The target is uridine kinase from Varroa: MVVGDSFLVIGVSGTTNAGKTTLVERLRHELPEARFLRQDTFFISEDDPRHQWLETDTFRHQNWELPSAINFNLFKKEVRLLTASASGLPYRILLLEGHLLFSDPELVVWCDKKYFLTLSKEQCRERRNRRTYQPSDPPGYFDACIYPEYLNYLSYVQENVKDVAYLDGANPQEMIFQKIFNDIKNLIAAQNFFKTLTVGDASFS

The starting design is a 68-residue minibinder: MLDDLDPRTEYGSLLYSAYLDIRDVIGDPDRAEEIAEDFFREHSTGDEFDDLDKAYDDAYDLVMELRQ

Predicted complex (target, then binder):
Amino acid sequence: MVVGDSFLVIGVSGTTNAGKTTLVERLRHELPEARFLRQDTFFISEDDPRHQWLETDTFRHQNWELPSAINFNLFKKEVRLLTASASGLPYRILLLEGHLLFSDPELVVWCDKKYFLTLSKEQCRERRNRRTYQPSDPPGYFDACIYPEYLNYLSYVQENVKDVAYLDGANPQEMIFQKIFNDIKNLIAAQNFFKTLTVGDASFS
Amino acid sequence: MLDDLDPRTEYGSLLYSAYLDIRDVIGDPDRAEEIAEDFFREHSTGDEFDDLDKAYDDAYDLVMELRQ
Repeated sequence: MVVGDSFLVIGVSGTTNAGKTTLVERLRHELPEARFLRQDTFFISEDDPRHQWLETDTFRHQNWELPSAINFNLFKKEVRLLTASASGLPYRILLLEGHLLFSDPELVVWCDKKYFLTLSKEQCRERRNRRTYQPSDPPGYFDACIYPEYLNYLSYVQENVKDVAYLDGANPQEMIFQKIFNDIKNLIAAQNFFKTLTVGDASFS
Repeated sequence: MLDDLDPRTEYGSLLYSAYLDIRDVIGDPDRAEEIAEDFFREHSTGDEFDDLDKAYDDAYDLVMELRQ
């Protein structure tokens, strides 16, 4: 196992501005021993030569919406680090959050539960327009890059990644939180029961 | 020093993650903080890691050595 055996890994992905970060911070707060890692920490720098460029009739800009804009090598190294300790308890939670999280095949394999928050095109546009970004989007960037790349990612996940719970990101955040929180609590309970049976079989014979 | 870390940066995230692991292994938060701070000083110039990729590998190795 590349990732520590005593960790249950929960991946929360989906469109940008779906409230993933706020949701995962709530989960972390309600799960006091949970660890948390944001994909956004691992954007490559603005002048990194690894950037692929988008050119349209109206602008030229780095394509920040591709997996290549994320240093997944370092992200995965930190996942391994965060799960390196063995506490002796039968379970611990690592929460991963990112808008391209399931584009990496190893991260997909490591996740015990996977969630994908969706929004409609107009919801994506509306929520992005409310935010201030640095650097700011060039005119047309949403229609030329952000939304098409989100659709490419969604299609990729639907075709290649199993056992993903797709959740409507427009639902009240409390409803989304309760769904995920209850699923996590049930997963923890199931893992503890399974480990008890395994230890009992090996220990008492 | 851990209080001043911004976990949104790769440097702050690495150092805090290392601290959490060390604390779990040795059971002493003050000593774990000292070890994490010594690790940072050994791998950094000023307030940045010299080689972030190597720092991740060495932090992992440190934790694994402490577990033995």

The site centres on a target helix carrying Asn73, Leu74, Lys77, Glu78, Arg80, Leu81 and Leu82, followed by a loop from Ala84 to Ala86. Nearby lie Thr41, Phe42 and the strand residues Arg35 and Arg92. The binder meets this surface mainly with helices 1 and 3. Nothing here is measured; every structure and effect is predicted. Each variant mutates the working design, the best binder so far, and is compared with it.

Up, down or flat: where does predicted binding go after A59V? Far down. The binder's Ala59, in helix 3, rests against the target's Leu81, and with valine no reliable complex is modelled. A branched side chain may be too bulky for this spot, and valine also suits a helix less well.

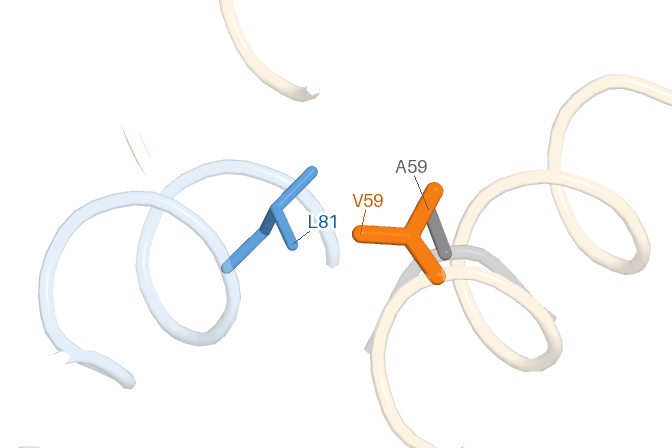
A59V beside target Leu81, overlaid on the earlier pose, with the old side chain gray, the new one orange and target residues blue. In every panel, a dashed line is a polar contact in that particular model; the text follows the consensus of the predictions, so the two can differ.

Is there any predicted binding penalty from R67F? Yes, a large one. Near the end of helix 3, the binder's Arg67 hydrogen-bonds to the backbone of target Ala84 and touches Ala86. Phenylalanine cannot donate that bond, which may be why the variant has no dependable placement.

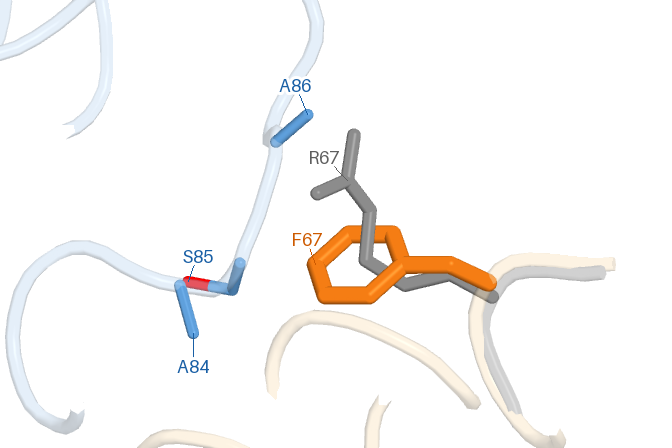
R67F overlaid on the earlier pose, near target Ala84, Ser85 and Ala86.

Would S17H, D53S and V63M be worth keeping? No, predicted binding declines sharply. The binder's Ser17, in helix 1, hydrogen-bonds to target Glu78 and nestles against Leu81 and Leu82. In helix 3, Asp53 engages target Asn73, Leu74 and Lys77, while Val63 touches Ala84. The variant's position is uncertain. Crowding by histidine and the loss of aspartate's charge are both plausible causes.

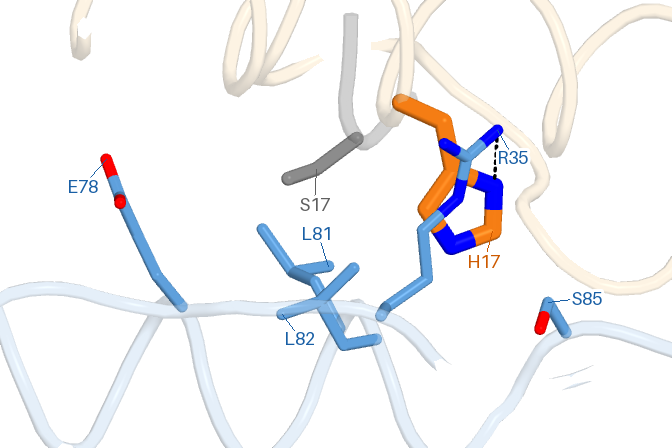
S17H among target Arg35, Glu78, Leu81, Leu82 and Ser85.

Does R8Q enhance binding in the prediction? No, it greatly reduces it, leaving no convincing complex. The binder's loop residue Arg8 makes a backbone hydrogen bond to target Thr41. Glutamine could make the same bond, so the contacts do not explain the drop.

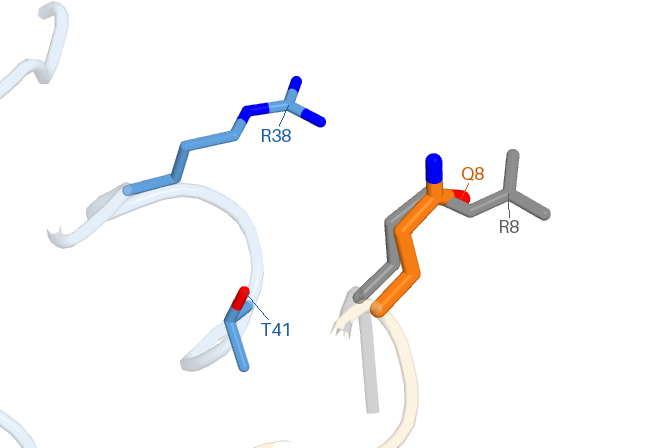
R8Q overlaid on the earlier pose, near target Arg38 and Thr41.

Do L14Q, S17E and L20M improve or worsen predicted binding? They worsen it greatly, and the binder finds no settled position. All three lie in helix 1, where Leu14 grazes target Glu78 and Leu81, and Leu20 contacts target Arg35. Glutamate at 17 would set a negative charge beside Glu78, formerly serine's hydrogen-bond partner. That is a likely problem, though it is not tested alone.

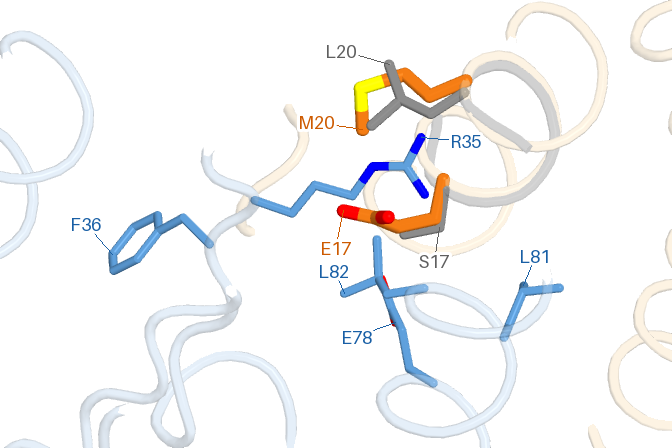
S17E and L20M overlaid on the earlier pose, near target Arg35, Glu78, Leu81 and Leu82.

Is the variant with R8M, L14Y and L20Q expected to bind better than the working design? No, far more poorly. It replaces the binder's arginine beside target Thr41, enlarges the lightly contacting Leu14 and makes the side chain against target Arg35 polar. With no trustworthy complex to inspect, the cause remains open.

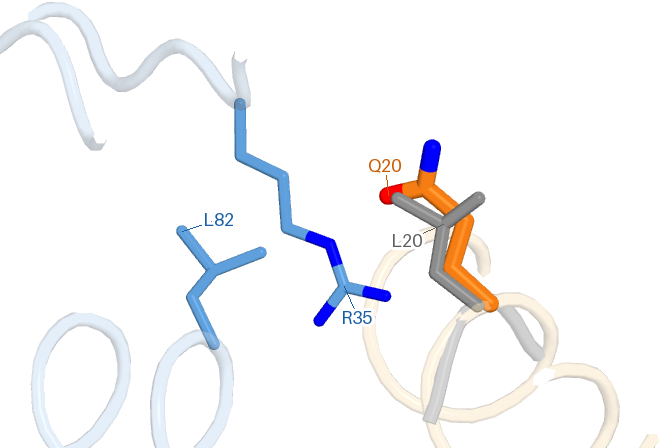
L20Q overlaid on the earlier pose, beside target Arg35 and Leu82.

Does predicted binding rise, fall or stay flat after D21A? It rises. In helix 1, the binder's Asp21 forms a salt bridge with target Arg35 and presses on Leu81 and Ser85. Alanine keeps only the Leu81 contact. The binder also loses Ser17's packing on Leu81, Leu20's backbone bond to Arg35 and Asp24's bond to Ser85. Fewer contacts can still make a better design: holding a charge against leucine may cost more than the salt bridge repays, and alanine favors a helix. D21A joins the working design.

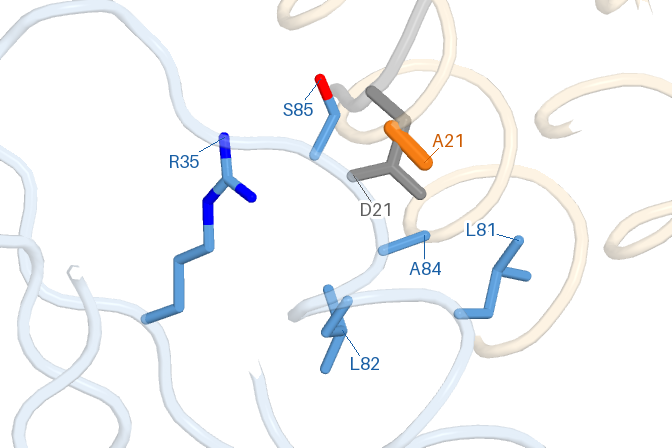
D21A with target Arg35, Leu81, Leu82 and Ser85.

Does D24K carry a predicted binding penalty? Yes, a heavy one. The binder's Asp24, in helix 1, makes salt bridges to target Arg35 and Arg92. Lysine instead pairs with target Glu33 and lies against Pro90 and Tyr91. Those contacts, and a new one between binder Val63 and target Ala84, apparently cannot replace an acid between two arginines.

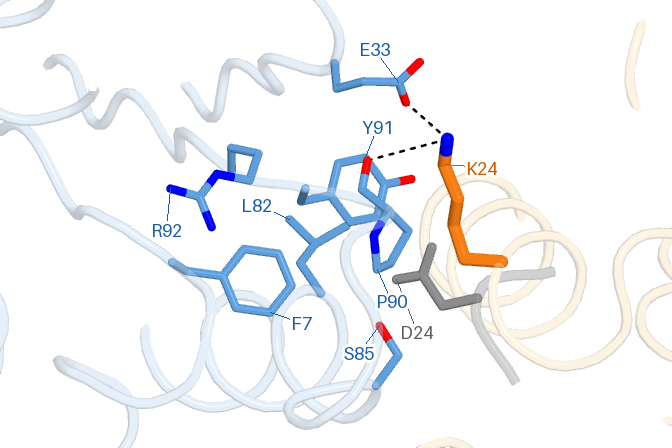
D24K with target Glu33, Pro90, Tyr91 and Arg92.

If R8N, E10P and Y11D were adopted, would they be worth keeping? Yes, predicted binding improves. Binder residue 8, by now only skimming target Thr41, brushes Arg38 and Thr41 as asparagine. In helix 1, Pro10 sits against Thr41, where glutamate made only glancing contact, and Ser17 regains target Leu81. Residue 11 has no lasting contact before or after. Proline may steady the start of the helix, but no single mutation can take the credit. All three are carried forward.

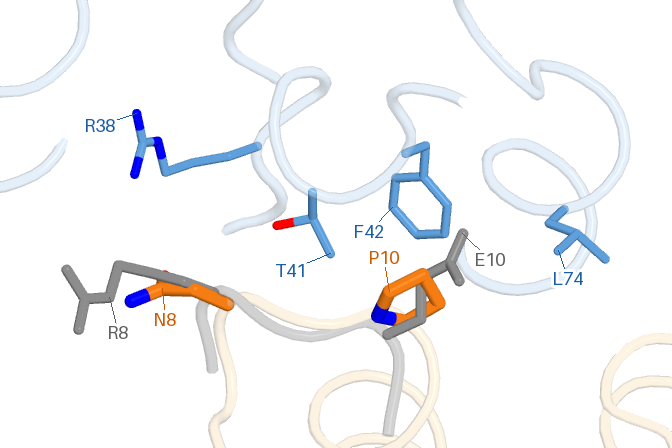
E10P and R8N near target Arg38, Thr41, Phe42 and Leu74.

Do S13D, L20W and D57T enhance predicted binding? No, they reduce it severely, and no reliable arrangement emerges. The binder's Ser13, in helix 1, hydrogen-bonds to target Glu78, which aspartate would probably repel. Threonine at 57, in helix 3, cannot keep the salt bridge to target Lys77, and tryptophan at 20 adds bulk beside Arg35. Any of these could contribute.

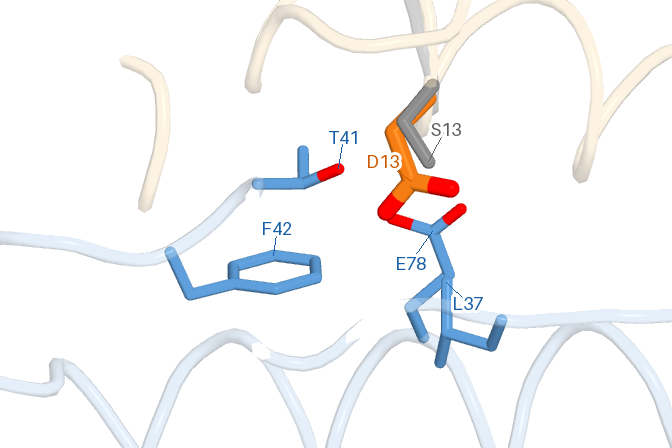
S13D overlaid on the earlier pose, near target Leu37, Thr41, Phe42 and Glu78.

Can you tell whether P10D, D57S and A59P improve or worsen predicted binding? They worsen it by a wide margin, with no clear placement on the target. The mutations replace the binder's proline against target Thr41, remove an acid that pairs with Lys77 and put proline against Leu81. Proline within helix 3 could well distort it, although that effect is not isolated.

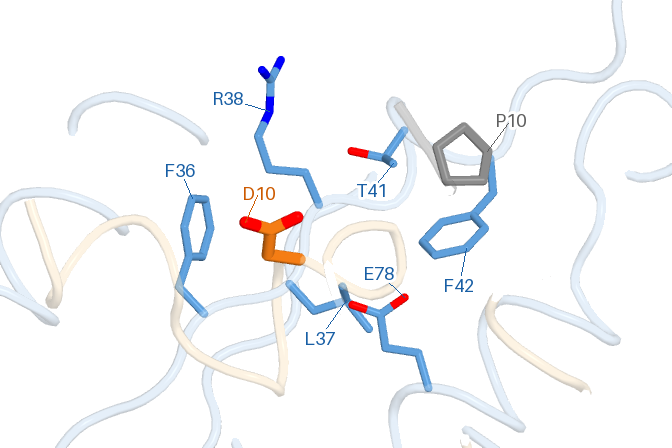
P10D overlaid on the earlier pose, near target Arg38, Thr41 and Phe42.

Is the version with S13N, L20T and Y56N a better binder in the prediction? No, it is much poorer, and its position is unresolved. The binder's Tyr56, in helix 3, spans target Leu74, Lys77 and Glu78 and hydrogen-bonds to Glu78. Small, polar asparagine may cover this patch badly. The helix 1 mutations, facing Glu78 and Arg35, could also matter.

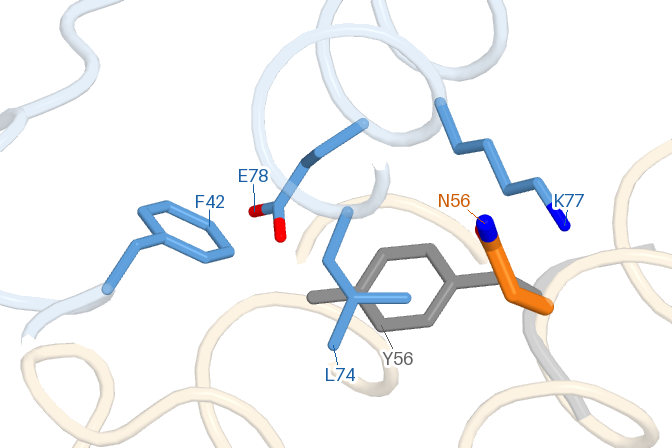
Y56N overlaid on the earlier pose, near target Leu74, Lys77 and Glu78.

Up, down or flat for predicted binding after L14A, D53N and V63A? Steeply down, without a credible complex. The binder's Leu14 and Val63 hardly reach the target, but shrinking them might loosen the binder's own fold. Asparagine at 53 could still hydrogen-bond to target Asn73, yet lacks the charge to pair with Lys77. These possibilities cannot be separated.

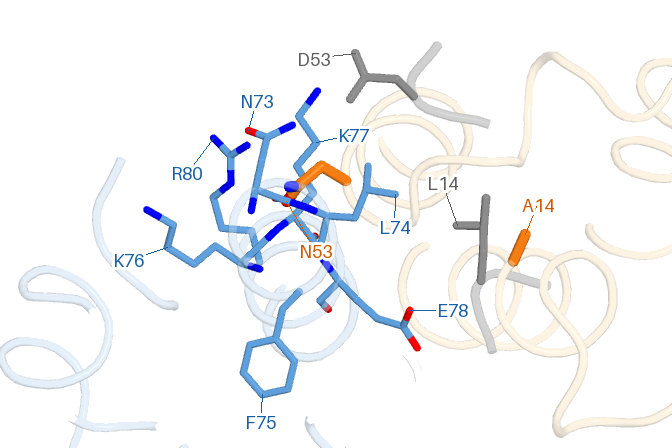
D53N and L14A overlaid on the earlier pose, near target Asn73, Leu74, Lys77 and Glu78.

Any predicted penalty from L14V, L52W and Y56V? None to speak of, and no bonus either. The binder's Val14 stays peripheral, and Trp52, in helix 3, rests on target Leu74 as leucine did. Val56 loses the hydrogen bond to target Glu78 but keeps tyrosine's packing partners and adds Leu81. Neighboring contacts shift, with gains at Lys77 and Leu81 and losses at Leu74 and Glu78. In this combination, nonpolar coverage at 56 seems sufficient. The working design stays unchanged.

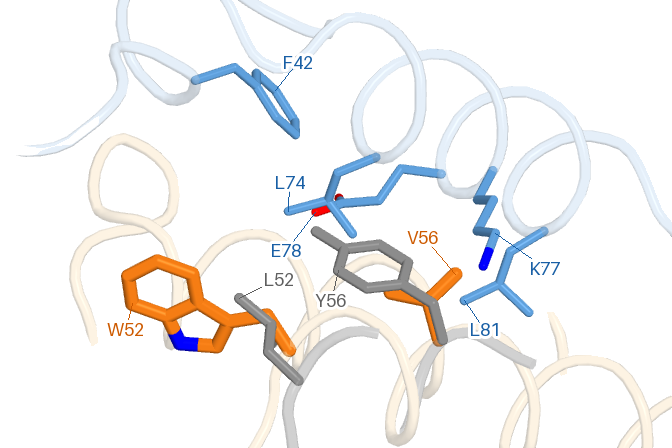
Y56V and L52W against target Leu74, Lys77, Glu78 and Leu81.

Would adopting N8K, S13N and D24A pay off? No, predicted binding declines steeply. The binder's Lys8 only brushes target Thr41, while Asn13 keeps the hydrogen bond to Glu78 and gains contact with Thr41. Ala24, however, forfeits the salt bridges to target Arg35 and Arg92, and binder Ser17 loses packing on Glu78 and Leu81. Given D24K, the missing acid is the leading suspect.

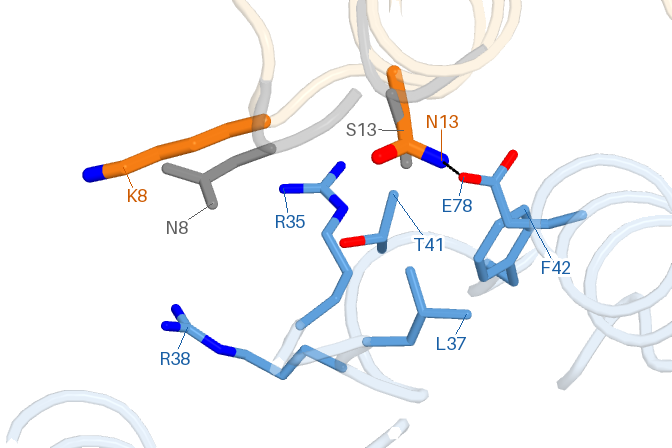
S13N and N8K near target Arg38, Thr41 and Glu78.

Does N8Q enhance predicted binding? No, it is essentially unaltered, and the mutation is not kept. Both amides at binder position 8 merely skim target Thr41, though Ser17 loses its contact with target Leu81. Glutamine here was very costly in the starting design, so its effect appears to depend on the surrounding sequence.

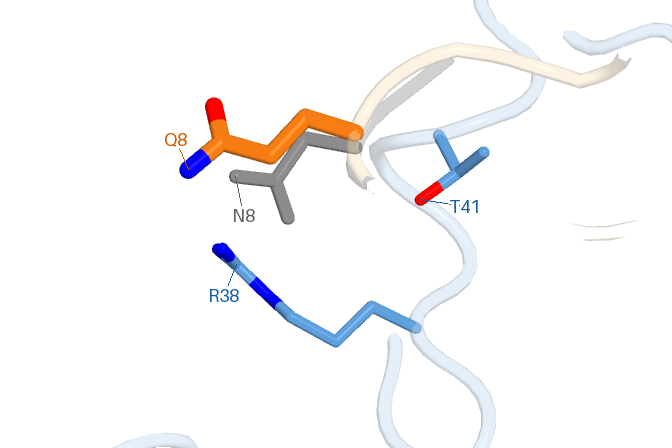
N8Q near target Arg38 and Thr41.

Do D24W, D57Q and Y60I make predicted binding better or worse? Far worse. The binder's Trp24 lies against target Arg35 and Leu82 without either salt bridge, and Gln57 no longer holds Lys77. In helix 3, Ile60 touches target Arg80 and Leu81, whereas tyrosine covered Met1, Arg80 and Ala84. Binder Asp53 also lets go of Asn73 and Leu74. The new packing, including contacts at target Ser85, probably cannot offset the lost charge pairs.

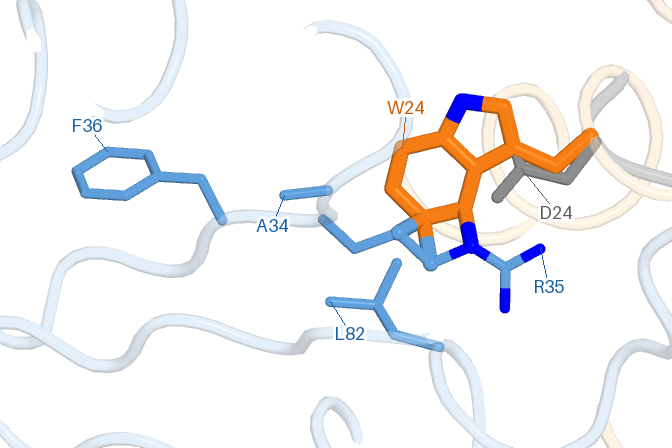
D24W near target Arg35 and Leu82, with the old binder overlaid on the new pose.

Is the variant with L20Q, I26T and S44A expected to outperform the working design? No, they are on par, and it is not adopted. The binder's Gln20 keeps contact with target Arg35, adds a backbone hydrogen bond to it and reaches Leu82, while Ser17 slips off Leu81. Binder positions 26, in helix 1, and 44, in a loop, make no persistent target contact either way. Glutamine at 20 can evidently be accommodated in this setting.

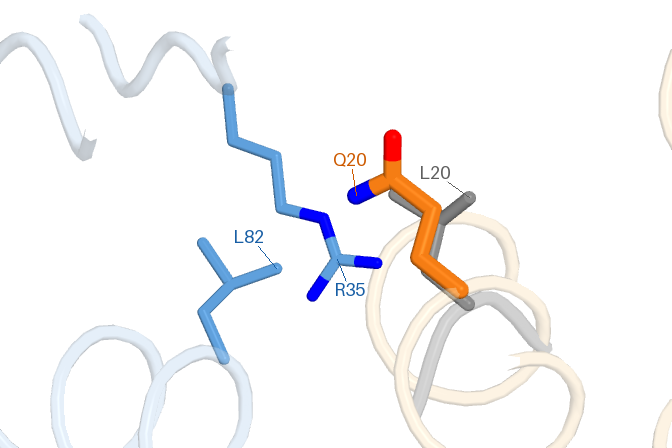
L20Q beside target Arg35 and Leu82.

The best design overall carries R8N, E10P, Y11D and D21A: MLDDLDPNTPDGSLLYSAYLAIRDVIGDPDRAEEIAEDFFREHSTGDEFDDLDKAYDDAYDLVMELRQ

It is predicted to bind far better than the starting design, and its interface is modelled with confidence.

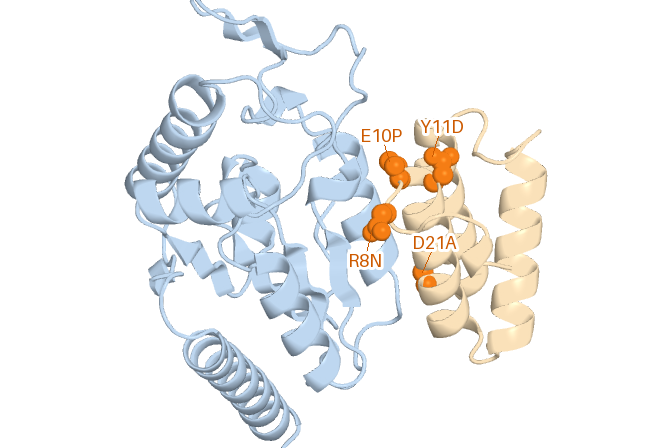
The final complex, with the target pale blue, the binder pale orange and side chains that differ from the start as orange spheres.

The predictions favor a binder that meets this target's positive charges with acids and fits closely around its leucines. The clearest charge preference is binder Asp24, paired with target Arg35 and Arg92. Binder Asp53 and Asp57 serve target Lys77, though each is changed only alongside other mutations. Against target Leu81, the predictions favor alanine at binder positions 21 and 59. Target Glu78 appears to suit neutral hydrogen-bonding partners such as binder Ser13 and Ser17.

Along binder helix 3, the favored pattern is nonpolar coverage of target Leu74 from positions 52 and 56, Tyr60 over Arg80 and Ala84, and Arg67 bonding to the Ala84 backbone. Binder Asn8, Pro10 and Asp11 are favored as a set, with Pro10 against target Thr41, while position 20 allows some variety. The predictions discourage removing the acid at 24, adding bulk at 59, putting phenylalanine at 67 and, less certainly, placing acids opposite Glu78.